Interviewer: The target is a universal stress protein from Desulfovibrio, with this sequence: MTFDDILVPVDGSEASLAAARHARALAEAFGGRVTLVHVVPNAAYLVGDAIIVPPLLLNELDENGKVVMEKARAVFQGFSGELAEETLHGDPGAAVSALAKERGCTLVIMGRRGLGGLAGLLLGSVSNYVLHNTACPTLIVKETGFAGV

The starting minibinder is: RRRRRRRRRFEFPLRLGGSERTRRAVDFLSSIEGVYVRDEDGNPTPFEISISDDGRLVWDEDEDDDDDDDDIFEAFLEFFSFMAKLFKKLAQ

The predicted pose of the binder on its target:
């Protein structure tokens, strides 16, 4: 297990920002690269037998994705290491798992839950999917307790 | 024989002094909910990390006598070795 290539899925939640703070601490300690990834979910509905993606909703999701990435990037203000950003479209769990495989990522760091997570749930649906479908180790972090470097 | 349910318990004292770096290292480790490493068959194998009430880093691994996969055990030892190195670097 190495930390040369750390993948951090972000969705704007405090849990995802906590994951980013942990990744920064690891990268500062060991010199690894951090990749922030945000997955813009597909928005589709059926009209007859056709699948329609509303253009206005997709545009709003894309603009929200920029805000999400801006918040995550701010965690790395003053970071001198290697930071990359990826915006993907699709199902969040599948897209994250596919990117981890494609890049040969050595670690995924995620929050326990994402946006809309319920108190008392152990893991969110995206975190659970990644744990079962990603080859590299996955570190799950609490949303509180570590303020970063 | 009761070895099937025996759990290994590892403890490491985190009180290394009052430095800000030491406190940040403790906060980093104590905020970890869990670590998952995939076994030889590709199944996620979890182990839990916790902080005891008296400030010791504690983690458990299930010792399962039905588990013949030495690669899981080696991955756990490598992760533990790495976490100890991380704590040392963060505390400096």
């Amino acid at each position: 297990m190495t930390f040369d290539d750390i993948l951090v899925p972000v969705d704007g939640s405090e849990a995802s920002l906590a994951a980013a703070r942990h990744a920064r601490a690891l990268a500062e300690a060991f010199g690894g690269r951090v990749t922030l990834v945000h997955v813009v979910p597909n928005a589709a509905y059926l009209v007859g037998d056709a699948i329609i993606v509303p253009p206005l909703l997709l545009n709003e999701l894309d603009e929200n994705g920029k805000v999400v990435m801006e918040k995550a990037r701010a965690v790395f203000q003053g970071f001198s290491g290697e930071l990359a950003e990826e915006t993907l479209h699709g199902d969040p769990g599948a897209a994250v798992s596919a990117l981890a495989k494609e890049r040969g990522c050595t670690l995924v760091i995620m929050g326990r839950r994402g946006l809309g997570g319920l108190a008392g749930l152990l893991l969110g649906s995206v975190s659970n999917y990644v744990l079962h479908n990603t080859a590299c180790p996955t570190l799950i972090v609490k949303e509180t307790g570590f303020a970063g470097v | 024989r009761r070895r099937r349910r025996r759990r290994r318990r590892f403890e490491f004292p985190l009180r290394l002094g009052g430095s800000e770096r030491t406190r940040r290292a403790v906060d980093f480790l104590s905020s970890i909910e869990g670590v998952y490493v995939r076994d030889e068959d590709g199944n996620p194998t979890p182990f839990e990390i916790s902080i005891s009430d008296d400030g010791r880093l504690v983690w458990d691994e299930d010792e399962d006598d039905d588990d013949d996969d030495d690669d899981i055990f080696e991955a756990f030892l490598e992760f533990f070795s790495f976490m100890a190195k991380l704590f040392k670097k963060l505390a400096q």

Designer: All structures and binding effects discussed here are model predictions, not experimental findings.

Interviewer: What happens with F28T, in the binder's second helix?

Designer: It is predicted to be damaging, scoring below the starting design. F28 rests against the target's H22, A25, L26 and F146, and makes a backbone hydrogen bond to H22. With threonine, the binder has no reliably predicted placement on the target. A small polar side chain probably cannot cover this largely hydrophobic patch as the ring does.

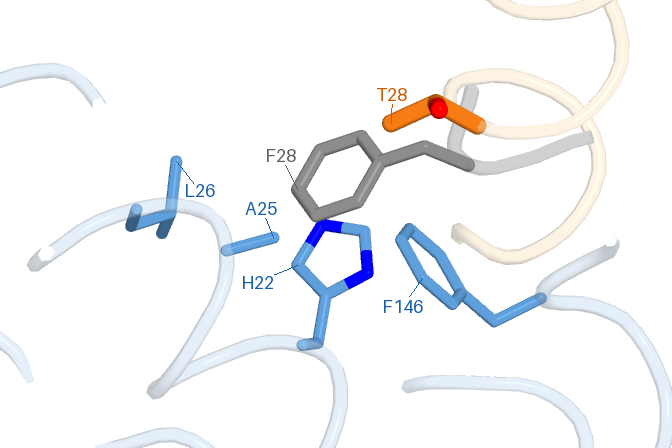
F28T beside target residues H22, A25, L26 and F146, with the old side chain gray, the new one orange and the target's residues blue. Dashes in these pictures mark polar contacts in a single prediction; a bond that most other predictions lack is treated as absent in the text.

Interviewer: And G34A, in the binder's second strand?

Designer: That mutant scores above the starting design and becomes the current lead. Glycine and alanine both hydrogen-bond, backbone to backbone, with I140 in a target strand, so no new contact explains the gain. Alanine is less flexible than glycine and may help hold the strand in shape for pairing.

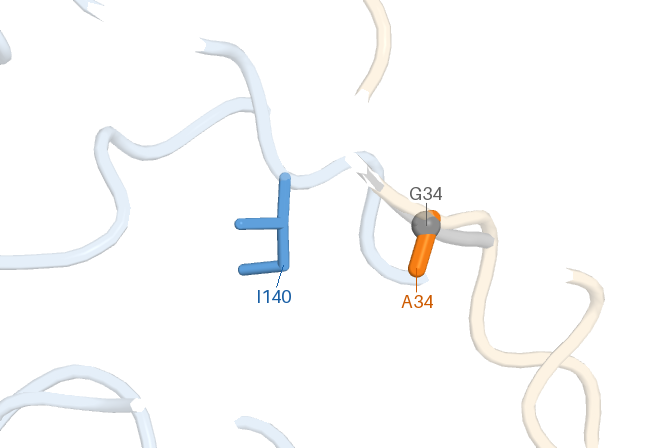
G34A with target residue I140.

Interviewer: How does E33D/Y36F compare, with both mutations in that strand?

Designer: The pair is predicted to be damaging, so the lead is unchanged. D33 keeps the glutamate's salt bridge to the target's R112 and its backbone bond to I140, and its packing extends from I140 to V141 and K142. F36, like the tyrosine, lies against the target's L131 and I140 and bonds to the T138 backbone. The binder's R38, however, loses its hydrogen bond to the backbone of the target's H132. Neither mutation can be blamed individually.

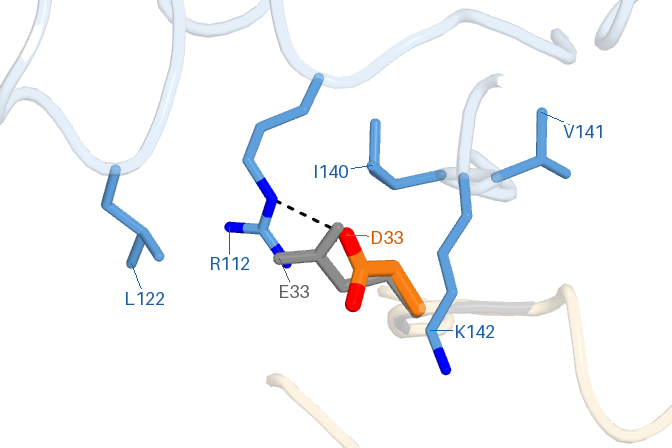
E33D near target residues R112, I140, V141 and K142.

Interviewer: What does A34W do?

Designer: It scores below the current lead, and alanine stays. Tryptophan retains the backbone bond to the target's I140 and adds side-chain contact with it, while the binder's F79 gains contact with the target's L139. But the bond from binder R38 to target H132 disappears. The bulky ring may shift the strand, which would suggest that this position suits a small side chain.

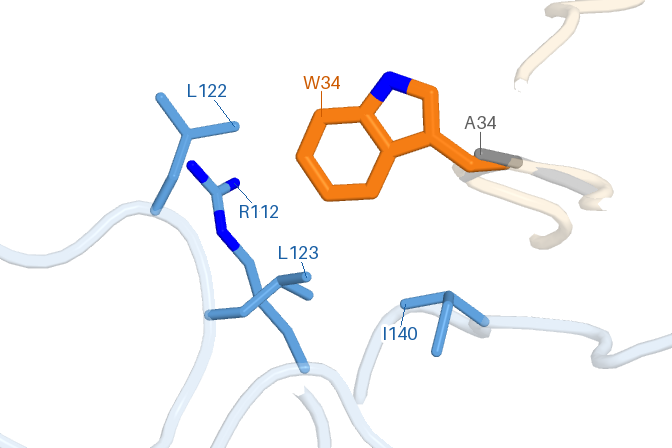
A34W among target residues R112, L122, L123 and I140.

Interviewer: What about the charge reversal R24E, in the second helix?

Designer: It is predicted to be tolerated, scoring about level with the current lead, and is not carried forward. Arginine hydrogen-bonds to the backbone of G148, near the target's C-terminus, whereas glutamate makes no lasting contact. The bond between binder S31 and target H22 also goes. Neither bond appears essential in this setting.

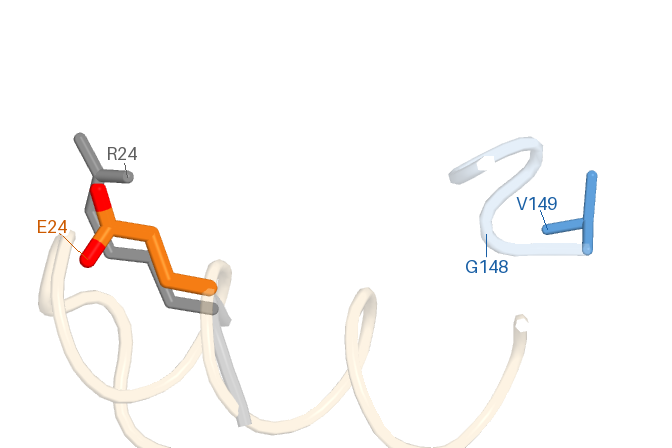
R24E near target residues G148 and V149.

Interviewer: How does Y36R fare in the second strand?

Designer: Far below the current lead, so it is dropped. The tyrosine ring lies against the target's L131 and I140 while its backbone pairs with T138. With arginine, the model cannot settle on a binding arrangement. A flexible, charged side chain is probably a poor substitute for a ring against these hydrophobic residues.

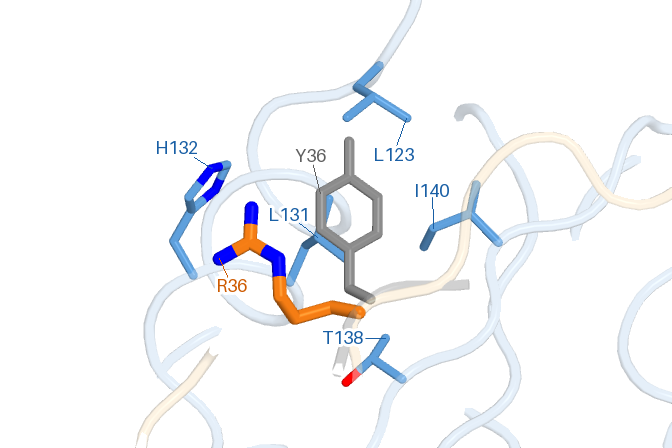
Y36R with target residues L131, T138 and I140.

Interviewer: And the neighbouring mutation, V35I?

Designer: This one is predicted to be advantageous and joins G34A in the current lead. Valine and isoleucine both touch the target's L139. Isoleucine keeps the branched shape that suits a strand, and its extra carbon may fill the space beside that leucine more snugly.

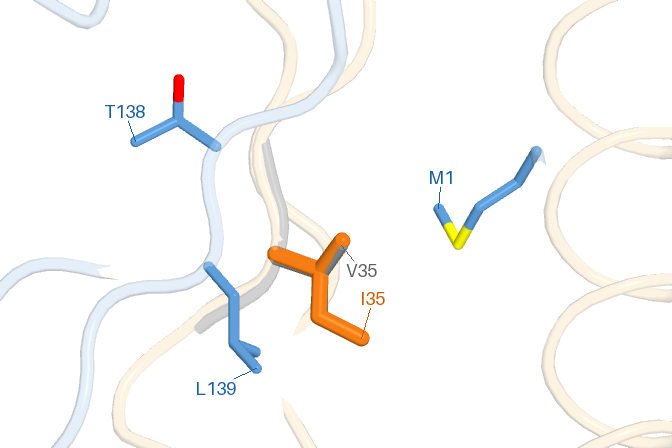
V35I beside target residues M1, T138 and L139.

Interviewer: What is the effect of S31G, at the end of the second helix?

Designer: The mutant scores below the current lead and is set aside. Serine hydrogen-bonds to the target's H22, touches G145 and makes a backbone bond with K142. Glycine keeps only the backbone bond, and the binder's D27 loses contact with the target's F146. Since R24E loses the H22 bond at no clear cost, the lost packing or glycine's flexibility may matter as well.

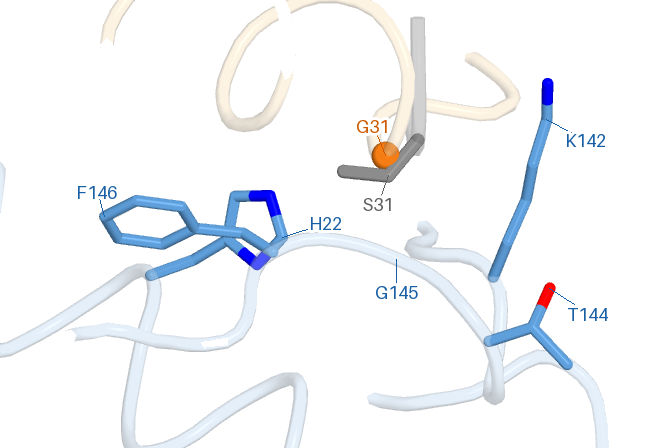
S31G with target residues H22, K142, G145 and F146.

Interviewer: What if it is combined with Y36F, as S31G/Y36F?

Designer: The combination is predicted to be damaging, and the lead stands. G31 again retains only the backbone bond to the target's K142, while F36 preserves the tyrosine's contacts with L131, I140 and T138. The binder's R38 trades its bond to the target's H132 backbone for bonds to T134 and the C136 backbone. S31G is unfavorable alone, so this result says little about Y36F.

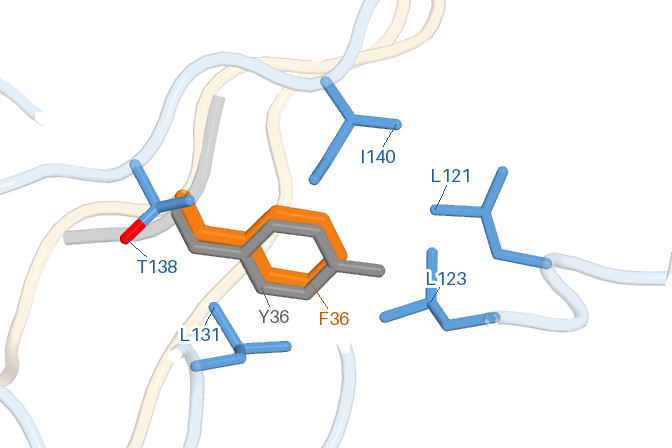
Y36F near target residues L131, T138 and I140.

Interviewer: How about Y36F/R38K, both in the second strand?

Designer: This mutant scores above the current lead and takes its place, with both mutations carried forward. F36 makes the same contacts as tyrosine, so the hydroxyl seems dispensable. R38 hydrogen-bonds to the backbones of the target's L131, H132 and T134; lysine keeps the bonds to H132 and T134 and also rests against H132. The binder's K89 gains contact with the target's F30. A positive side chain plausibly suits the backbone carbonyls at the end of this target helix, but the gain belongs to the pair, not to either mutation alone.

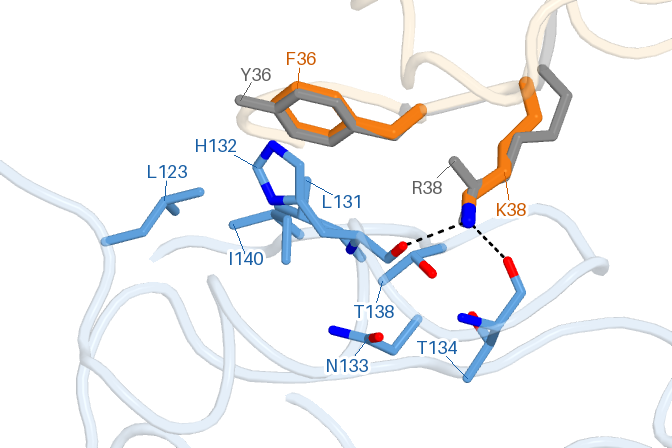
Y36F/R38K with target residues L131, H132, T134, T138 and I140.

Interviewer: What does S31G do on this new background?

Designer: Here it is predicted to be strongly damaging, and serine stays. Glycine keeps the backbone bond to the target's K142 but gives up H22 and G145. The binder's D27 also leaves the target's G145 and F146, and binder I35 leaves target M1. New contacts from binder F36, K38 and F82 to target L121, L131 and M1, respectively, do not compensate. Serine probably helps seat this helix against the target's C-terminal tail.

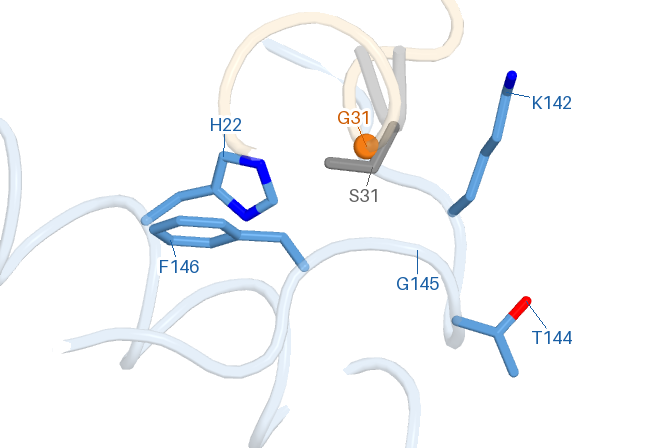
S31G beside target residues H22, K142, G145 and F146.

Interviewer: What about F79Y, in the binder's third helix?

Designer: It falls far below the current lead and is not kept. Phenylalanine touches the target's M1 and L139, whereas tyrosine touches only M1. The added hydroxyl may be hard to accommodate in these hydrophobic surroundings, moving the ring away from the leucine.

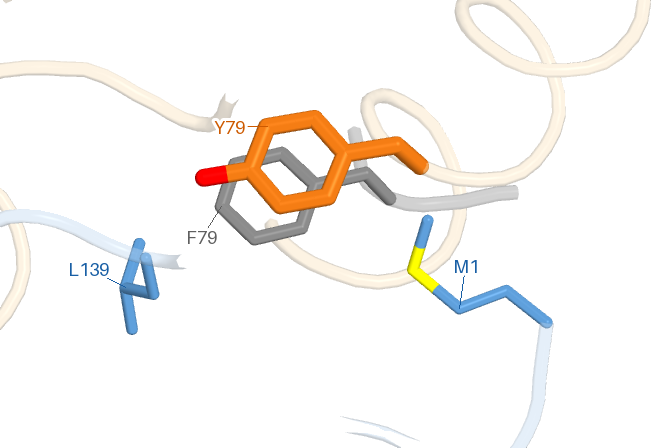
F79Y with target residues M1 and L139.

Interviewer: And I32V, in the loop leading into the second strand?

Designer: The predicted damage is large, so isoleucine remains. Both side chains touch the target's L139. Elsewhere, binder D27 loses target G145 and binder V37 loses target P137, while binder R24 gains a bond to the target's G148 backbone. The shorter side chain may leave a gap, though the contacts do not fully explain so large a drop.

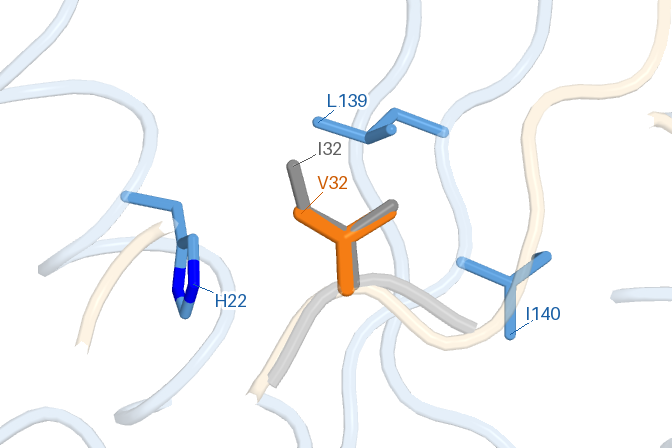
I32V near target residues H22, L139 and I140.

Interviewer: How does P44L turn out, in the binder's third strand?

Designer: It scores far below the current lead, which keeps proline. Either residue lies against the target's L131 and H132. With leucine, binder K38 gains a bond to the target's L131 backbone, and binder V37 loses target P137. These small changes leave the cause uncertain, but proline's compact, rigid ring may help shape this part of the binder.

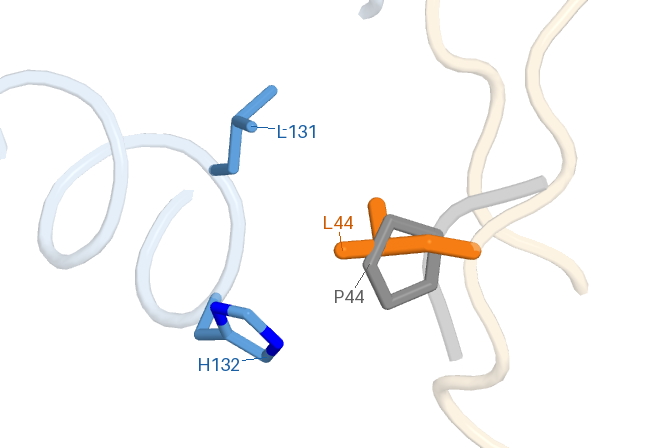
P44L beside target residues L131 and H132.

Interviewer: What happens with K38R/E78S, in the second strand and third helix?

Designer: Together they are predicted to be strongly damaging, and neither is kept. Arginine retains lysine's bond to the target's T134 backbone, but exchanges the H132 contacts for a bond to the L131 backbone and packing against A135. E78 touches the target's M1 and hydrogen-bonds to its backbone, while serine has no lasting contact. Binder D27, I35 and F79 also lose target G145, P137 and L139, respectively. The loosening is widespread and cannot be assigned to one mutation.

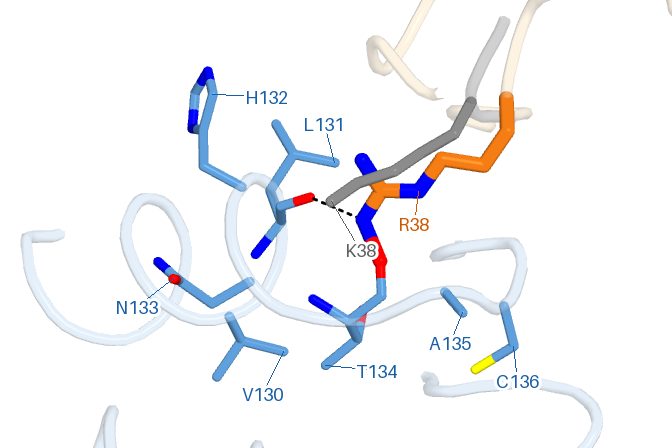
K38R with target residues L131, H132, T134 and A135.

Interviewer: Which design is best overall?

Designer: The one carrying G34A/V35I/Y36F/R38K, which scores far above the starting design and has a confidently predicted interface. Its sequence is: RRRRRRRRRFEFPLRLGGSERTRRAVDFLSSIEAIFVKDEDGNPTPFEISISDDGRLVWDEDEDDDDDDDDIFEAFLEFFSFMAKLFKKLAQ

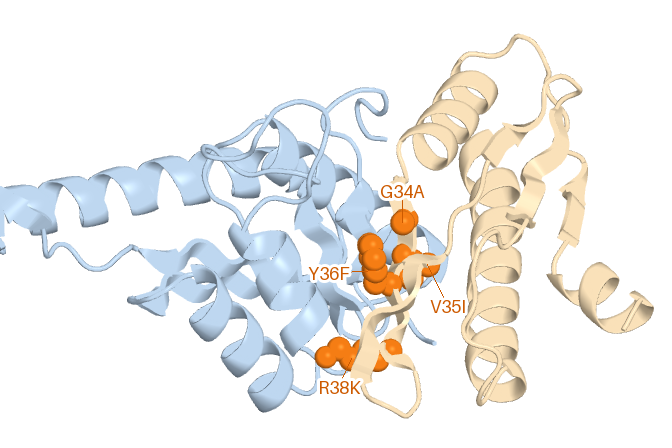
The final complex, with the target pale blue, the binder pale orange and the side chains that differ from the start as orange spheres.

Interviewer: What does this target want from a binder?

Designer: The predictions favor a binder strand that pairs with the target's T138 to I140 stretch, with hydrophobic packing on both sides. Along that strand, they favor glutamate at 33 facing the target's R112, a small alanine at 34, and isoleucine at 35 against the target's L139. An aromatic ring at 36 covers the target's L131 and I140, and lysine at 38 reaches the H132 and T134 backbones. The support for F36 and K38 is as a pair.

Around the strand, the binder's F28 covers the target's H22, A25, L26 and F146, and S31 holds the tail. Binder I32 and F79 meet the target's L139, and P44 rests on L131 and H132. In the third helix, E78 contacts the target's M1, and F82 and L86 lie against its F30, though none of these three is changed alone.

The predictions argue against a small polar residue at 28, glycine at 31, great bulk at 34, arginine at 36 and leucine at 44. Even valine at 32 or tyrosine at 79 is costly, so chemical similarity is no guarantee where the binder meets the target's L139.